The target is a DUF1653 domain-containing protein from Pseudomonadota: MQEETLPPLITTRPGYYRHYKNLLYQVLGTVRHSESLEPMTLYKALYGEQGMWVRPAAMFNETVEINGVVQPRFAWVGEERPTA

Our starting binder is this nanobody: EVQLVESGGGLVQPGGSLRLSCAASGFTLSSYFISWVRQAPGKGLEWIGVIFNKGDTNNNPSLKSLVTISRDNSKNTLYLQMNSLRAEDTATYYCARIRYNHPDDAEDNFDIWGQGTTVTVSS

Folding the sequences together gives this model.
Amino acid sequence: MQEETLPPLITTRPGYYRHYKNLLYQVLGTVRHSESLEPMTLYKALYGEQGMWVRPAAMFNETVEINGVVQPRFAWVGEERPTA
Amino acid sequence: EVQLVESGGGLVQPGGSLRLSCAASGFTLSSYFISWVRQAPGKGLEWIGVIFNKGDTNNNPSLKSLVTISRDNSKNTLYLQMNSLRAEDTATYYCARIRYNHPDDAEDNFDIWGQGTTVTVSS
């Protein structure tokens, strides 16, 4: 039986992202859930109360199909906040 | 008891405008993220937009120039202004509260729905 090792950390590039709903987020980094070991993208919503949240990094990094169009769930914008 | 109640639906001609209302009771509207969604006959739900607790909004890019979401905190009421209406805008329109103000980056999870108000765009 193979000994269990810490899974590689799937990461999300820190910086600014635009969701397919056009909302802006800032990724601060990737952390590991201490109990499940799952890589989690740490990000801040840049609207409303500007909450900080985590999601599985694999989900954050995935593509989605919306109305027949395959696109990133969160698209990289850059290291600086976009003006729009 | 918490409630959302839509009103202002009806028959409107193509090219016309309509303002829908969503009155909240039992909670302070400005503390929550509230969405407008619609359902055309025989179709699934289509997201229109959201107003966040600070009053900033985000609208469906396909509709963004045609709709405006606003709020009157003194009346605890949310509005959806729709302009340049077309036949495909015929639908039942709902307002719905986002559970726990969850980030608007996945399938919405609503804990309170209104009953809906029907808009028919026809000549």

The site on the target combines strand residues, including His19, Leu23, Tyr25, Tyr43, Trp53 and Arg55, with loops carrying Lys21 and the stretch Tyr47, Gly48 and Glu49. The nanobody begins with CDR2 lying mainly against that stretch and CDR3 reaching across the strands. Numbering runs sequentially along each chain, without an antibody scheme.

Keep in mind that the structures are computer models and the binding effects are predicted from them, with nothing measured. Each mutant is built on the running best and compared with it.

## Mutant 1: N58R

Let's begin in CDR2, where Asn58 hydrogen-bonds to the backbone of target Lys21 and rests against target Leu23. Swapping it for arginine is predicted to be deleterious. The mutant has no reliable pose, so we can only infer that arginine is too long to reproduce the short amide's backbone bond.

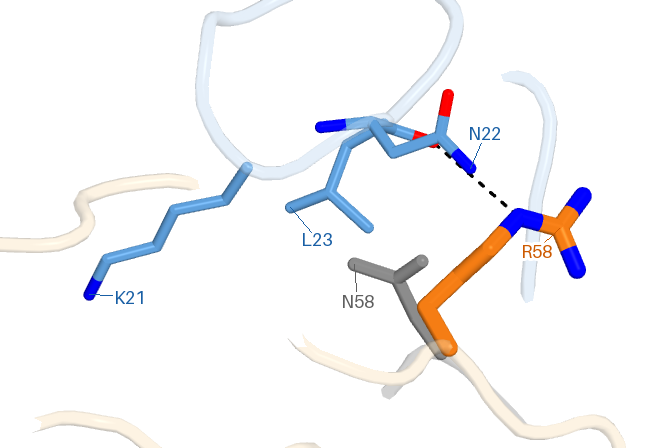
The N58R swap is shown near target Lys21, Asn22 and Leu23, with the old side chain gray, the new one orange and the target's residues blue. Dashes in these pictures mark polar contacts in a single prediction; the discussion ignores those that don't recur across predictions.

## Mutant 2: N58D

Now the same asparagine becomes aspartate, keeping its shape beside target Lys21 and Leu23 but adding a negative charge. This is expected to hurt badly, and no dependable pose emerges. Aspartate lacks the amide's hydrogen-bond donor, which may be what the target backbone needs here.

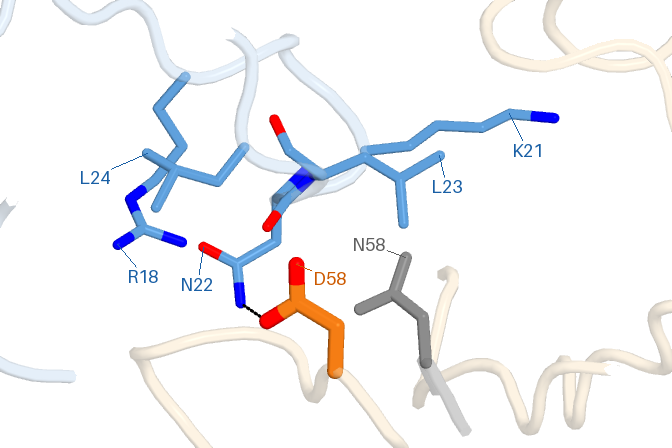
The N58D swap appears with target Arg18, Lys21, Asn22, Leu23 and Leu24.

## Mutant 3: N101D

Over in CDR3, Asn101 only grazes target Glu49 and Trp53. With aspartate there, the mutant is far inferior by the score. Its placement is uncertain, but repulsion from target Glu49 is a plausible cause, since charges act on each other without close contact.

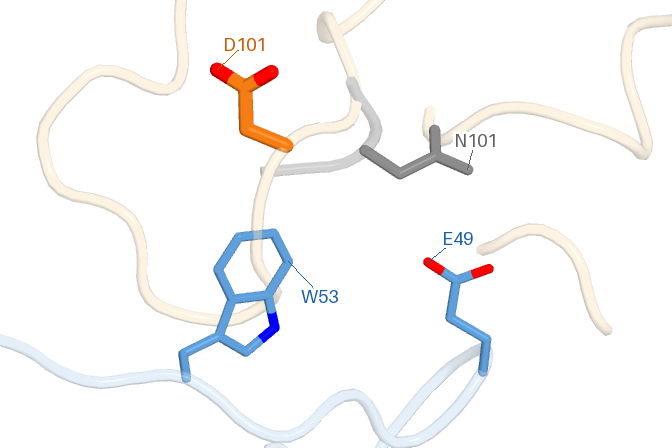
The N101D mutant is laid onto the earlier design's pose, beside target Glu49 and Trp53.

## Mutant 4: F33Y

In CDR1, Phe33 brushes target Tyr47, Gly48 and Glu49, and tyrosine adds a hydroxyl to its ring. The swap is predicted to be beneficial, so F33Y joins the running best.

Tyr33 sits against target Gly48 and hydrogen-bonds to the backbone of target Glu49, while binder Asn53 also settles onto that glycine. Glycine leaves the neighboring backbone accessible, and the hydroxyl probably uses it to anchor a previously loose ring.

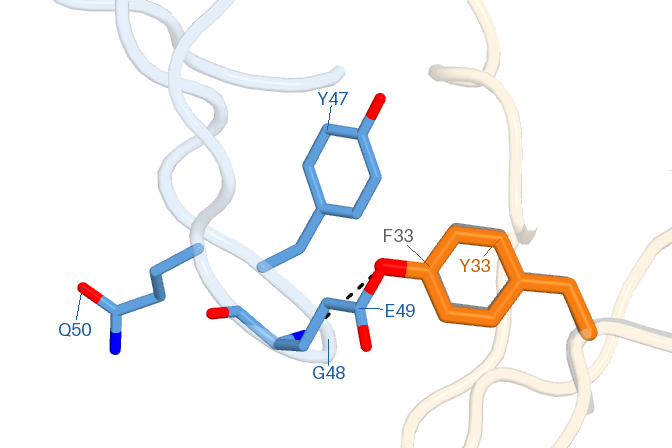
The F33Y swap is drawn with target Tyr47, Gly48, Glu49 and Gln50.

## Mutant 5: K54I

Lys54 in CDR2 also leans on target Gly48. Putting isoleucine in its place is predicted to be harmful. The glycine contact survives, but the backbone of binder Asp105 loses its hydrogen bond to target His19. A branched, nonpolar residue may suit this spot less than a flexible polar one, though the local contacts don't explain that distant loss.

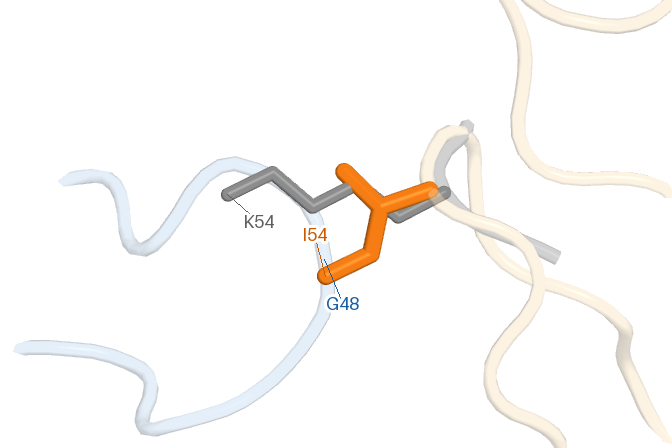
The K54I swap is shown beside target Gly48.

## Mutant 6: D105W

Asp105 in CDR3 is a busy residue. It forms a salt bridge with target Arg55, hydrogen-bonds to target Tyr43, and lies against target His19, Tyr25, Tyr43 and Phe74, while its backbone bonds to that histidine and arginine. Tryptophan here is expected to hurt.

Trp105 takes different target partners, touching Leu23, touching and hydrogen-bonding to Tyr47, and bonding through its backbone to Lys21. Some contacts appear elsewhere, but binder Phe52 loses target Leu23, and binder Asn53 loses its hold on target Gly48 and Glu49. The large ring may be crowding CDR2.

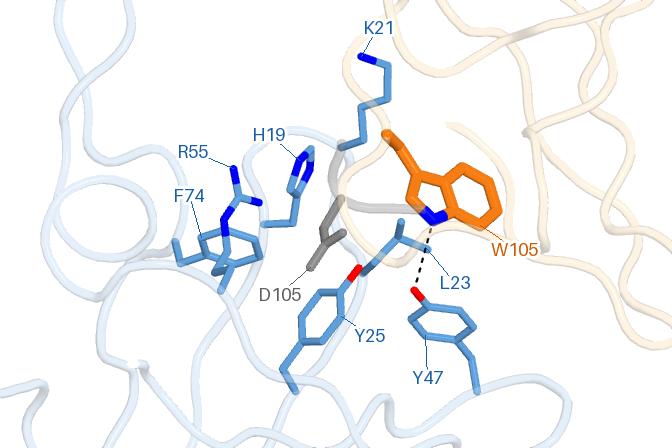
The D105W swap appears among target His19, Lys21, Leu23, Tyr25, Tyr47, Arg55 and Phe74.

## Mutant 7: F52Y

What about adding a hydroxyl to Phe52, the CDR2 ring covering target Leu23, Tyr47 and Gly48? By the score, this mutant is inferior. Tyr52 keeps the latter two contacts but leaves the leucine, and CDR3 trades a backbone bond to target His19 for one to target Lys21. The polar tip likely fits poorly beside a nonpolar leucine.

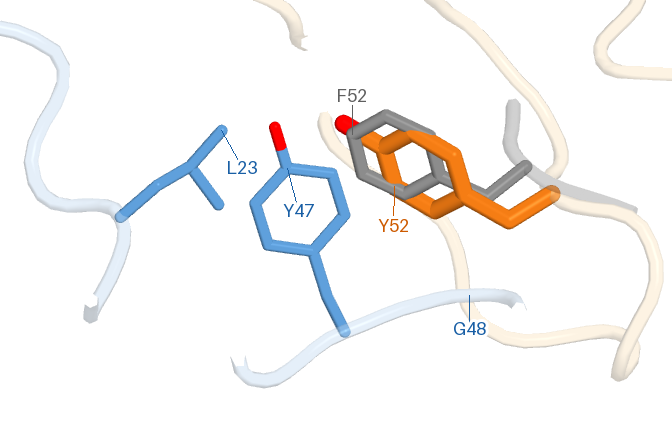
The F52Y swap is drawn with target Leu23, Tyr47 and Gly48.

## Mutant 8: N53H

Next door, binder Asn53 touches target Gly48 and hydrogen-bonds to the backbone of target Glu49. A histidine is predicted to be severely damaging. We have no trustworthy pose to inspect, but the ring may be unable to match the amide's bonding geometry so close to the target loop.

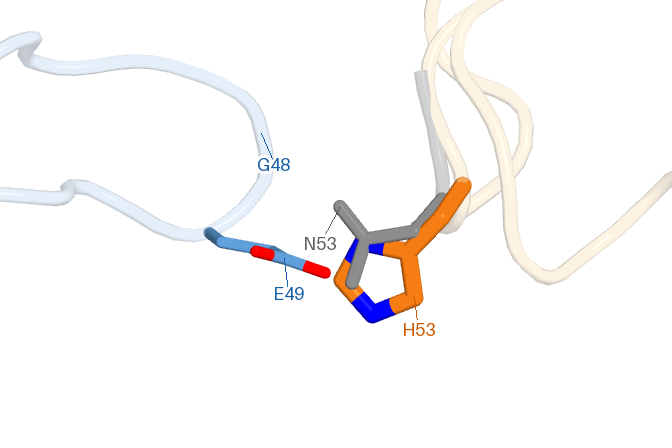
The N53H swap is shown with target Gly48 and Glu49.

## Mutant 9: N58W

We return to binder Asn58, with its bond to the backbone of target Lys21 and its contact with target Leu23. Tryptophan is predicted to be strongly deleterious, and the complex cannot be modelled with confidence. Taken with arginine and aspartate, this suggests the position prefers a small, neutral amide.

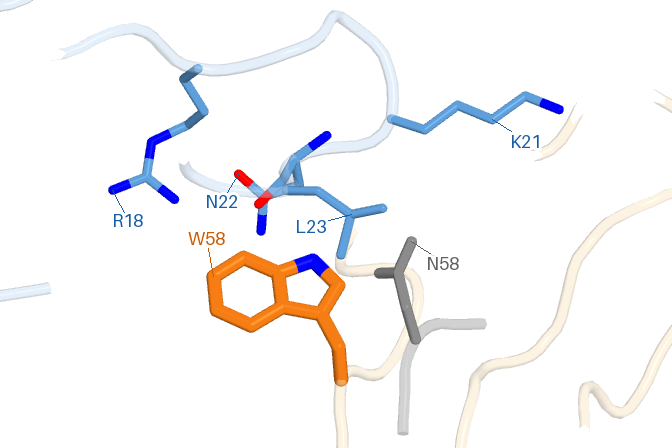
The N58W swap appears near target Arg18, Lys21, Asn22 and Leu23.

## Mutant 10: N53D

This time binder Asn53, lying on target Gly48 and bonded to the backbone of target Glu49, becomes aspartate. The mutant is far inferior by the score.

Both contacts persist, but the new carboxylate sits near that of target Glu49, so repulsion is the likely cost. CDR3 shifts too: binder Asp104 gives up target Lys21 and Leu23 for a salt bridge with target Arg55.

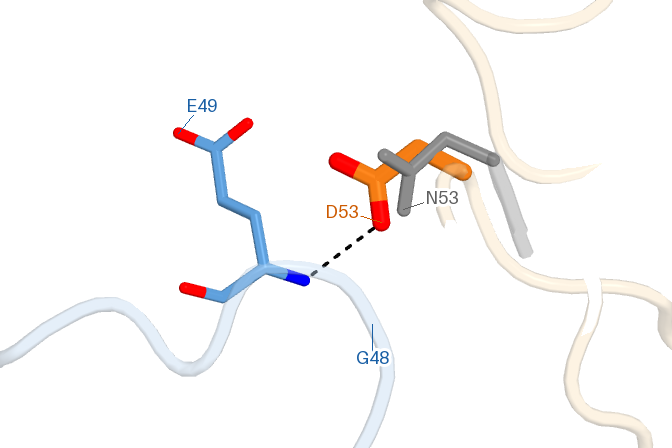
The N53D swap is drawn beside target Gly48 and Glu49.

## Mutant 11: D105N

Here we remove the charge from binder Asp105, which pairs with target Arg55 amid the aromatic rings, while keeping its shape. Asparagine is expected to hurt considerably. No convincing pose is found; presumably the swap forfeits the salt bridge and offers nothing in exchange.

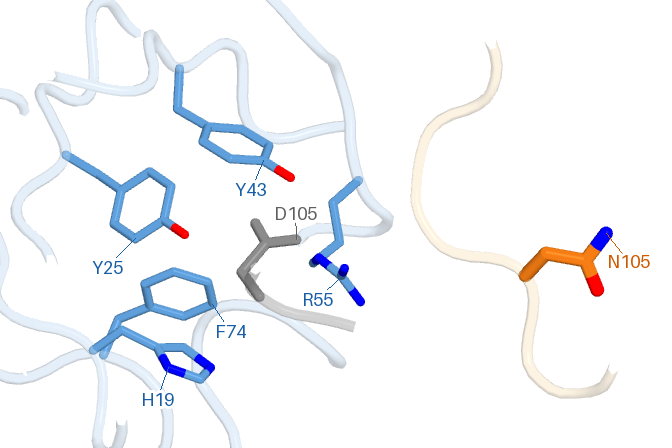
The D105N mutant is laid onto the earlier design's pose, with target His19, Tyr25, Tyr43, Arg55 and Phe74.

## Mutant 12: A106Y

Ala106 in CDR3 makes only glancing contact with target Lys21 and Arg55. Enlarging it to tyrosine is predicted to be harmful. The ring finds no lasting partner, binder Asp104 lets go of its salt bridge to target Lys21 and its contact with target Leu23, and binder Asp105 loses its backbone bond to target His19. The bulk seems to disturb its neighbors.

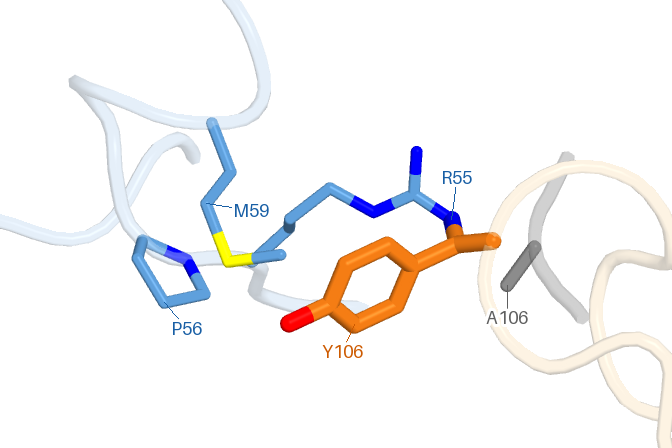
The A106Y swap is shown with target Arg55, Pro56 and Met59.

## Mutant 13: A106P

Now that same alanine, on the fringe of target Lys21 and Arg55, becomes proline. This swap is predicted to be highly damaging, and it leaves the pose unresolved. Proline restricts the backbone and removes its amide hydrogen, which could keep CDR3 from adopting a suitable shape.

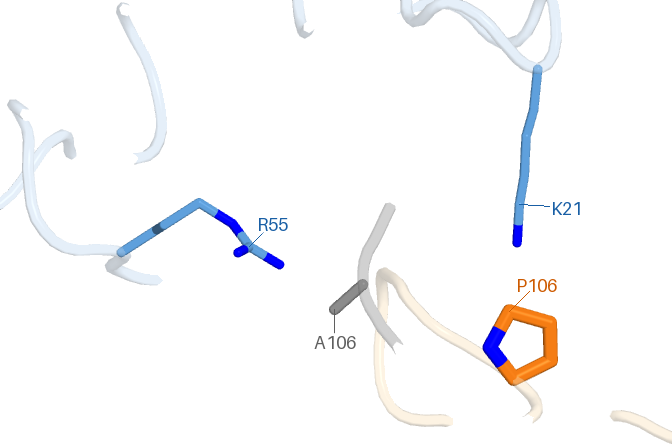
The A106P mutant is laid onto the earlier design's pose, near target Lys21 and Arg55.

## Mutant 14: D105L

Back at binder Asp105, leucine replaces the side chain that pairs with target Arg55 and touches target His19, Tyr25, Tyr43 and Phe74. The mutant is far superior by the score, and the running best now carries both F33Y and D105L.

Leu105 lies against target Leu23, and its backbone bonds to target Lys21. Around it the interface reorganizes: binder Asp104 now pairs with target Arg55 and Arg73, the backbone of binder Pro103 bonds to target Tyr25, binder Tyr33 meets target Tyr47, and framework Pro61 meets target Asn22. In exchange, binder Asn53 and Lys54 ease off target Gly48, and binder Asn58 loses its bond to the target backbone.

Tryptophan makes a similar move, but with leucine, binder Phe52 stays on target Leu23. A medium-sized nonpolar side chain may support this arrangement with less crowding.

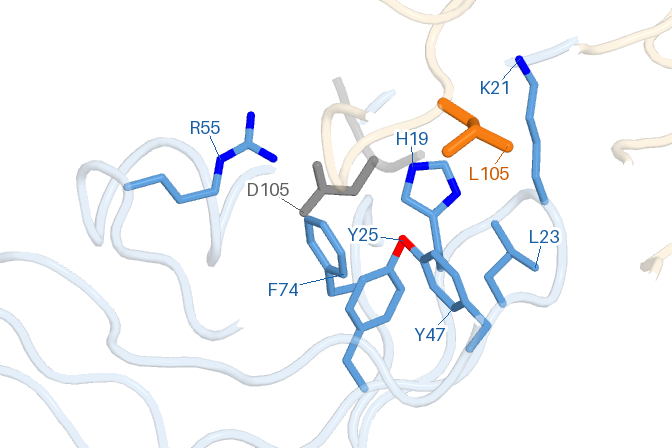
The D105L swap appears among target His19, Lys21, Leu23, Tyr25, Tyr47, Arg55 and Phe74.

## Mutant 15: K54Q

Binder Lys54 now just skims target Gly48. Glutamine is predicted to be neutral, so the running best keeps lysine. Gln54 rests on the glycine and hydrogen-bonds to its backbone, but binder Asp56 loses its own bond there. The gain and loss probably cancel.

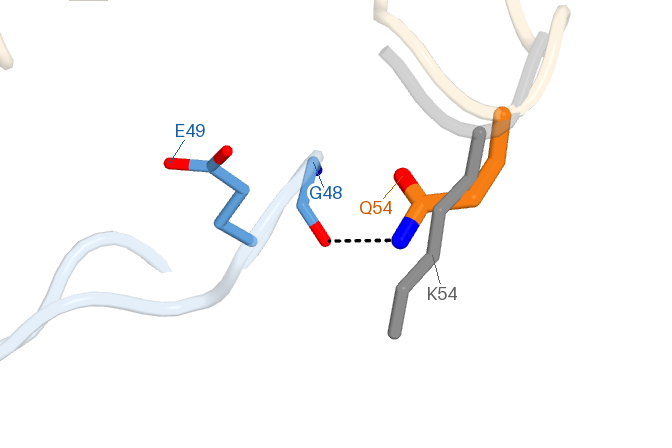
The K54Q swap is drawn with target Gly48 and Glu49.

## Mutant 16: P103F

Pro103 in CDR3 nestles against target Tyr43 and Trp53, and its backbone bonds to target Tyr25 and Tyr47. Phenylalanine is predicted to be very harmful. Without a credible pose the reason is tentative, but proline's compact, rigid ring may both fit the space and orient those bonds.

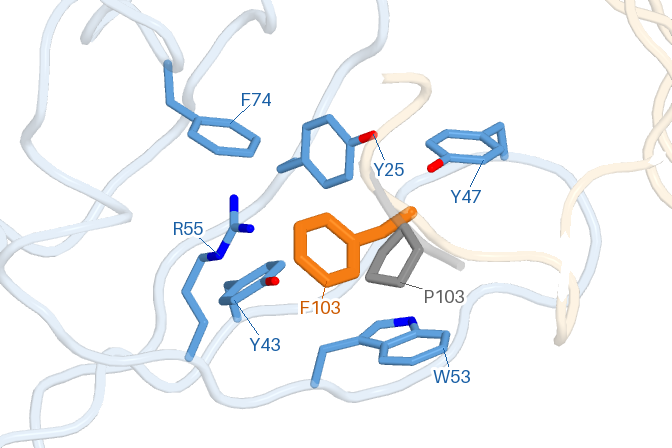
The P103F swap is shown among target Tyr25, Tyr43, Tyr47, Trp53, Arg55 and Phe74.

## Mutant 17: E107D

Glu107 in CDR3 forms a salt bridge with target Lys21, and aspartate offers the same charge on a shorter arm. The change is expected to hurt a great deal. Yet Asp107 still makes the bridge, so the contacts don't account for this result.

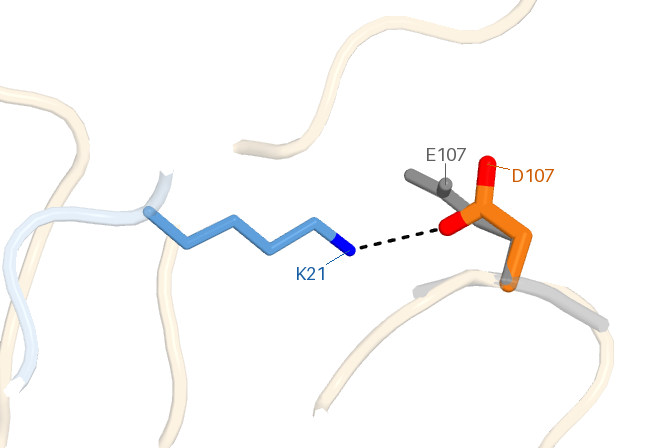
The E107D swap appears beside target Lys21.

## Mutant 18: D104Y

Binder Asp104 hydrogen-bonds to target His19 and forms salt bridges with target Arg55 and Arg73. Tyrosine here is predicted to be strongly deleterious. It only brushes target His19, Tyr25, Tyr47 and Arg55, and binder Glu107 loses its bridge to target Lys21. Most likely a neutral ring cannot replace a carboxylate held by arginines.

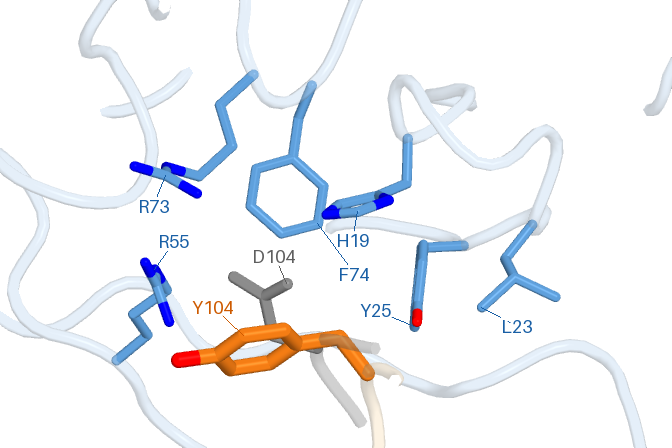
The D104Y swap is drawn with target His19, Leu23, Tyr25, Arg55, Arg73 and Phe74.

## What the target wants

The overall best carries F33Y and D105L, and is far superior to the start by the score: EVQLVESGGGLVQPGGSLRLSCAASGFTLSSYYISWVRQAPGKGLEWIGVIFNKGDTNNNPSLKSLVTISRDNSKNTLYLQMNSLRAEDTATYYCARIRYNHPDLAEDNFDIWGQGTTVTVSS

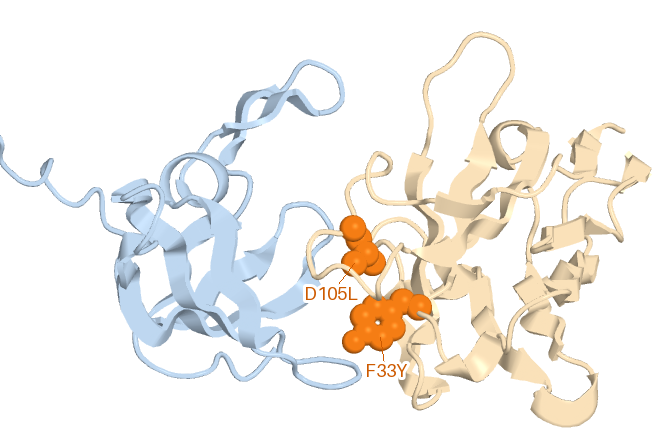
The whole final complex shows the target in pale blue and the binder in pale orange, with the F33Y and D105L side chains as orange spheres.

So what should you take from this interface, which is modelled with moderate confidence? Along the target loop from Tyr47 to Glu49, the predictions favor binder residues that hydrogen-bond to the backbone, namely Tyr33 and Asp56. On target Leu23 they favor the binder's nonpolar Phe52 and Leu105, with small neutral amides kept at binder positions 53 and 58 and a flexible polar residue at 54.

In CDR3 they favor compact Pro103 against the target's aromatic rings, acidic Asp104 facing target Arg55 and Arg73, small Ala106, and a full-length Glu107 for target Lys21, which framework Trp47 also touches.

They disfavor new negative charge near target Glu49, a hydroxyl on binder Phe52, proline at binder position 106, and large aromatic rings anywhere from binder position 103 to 106.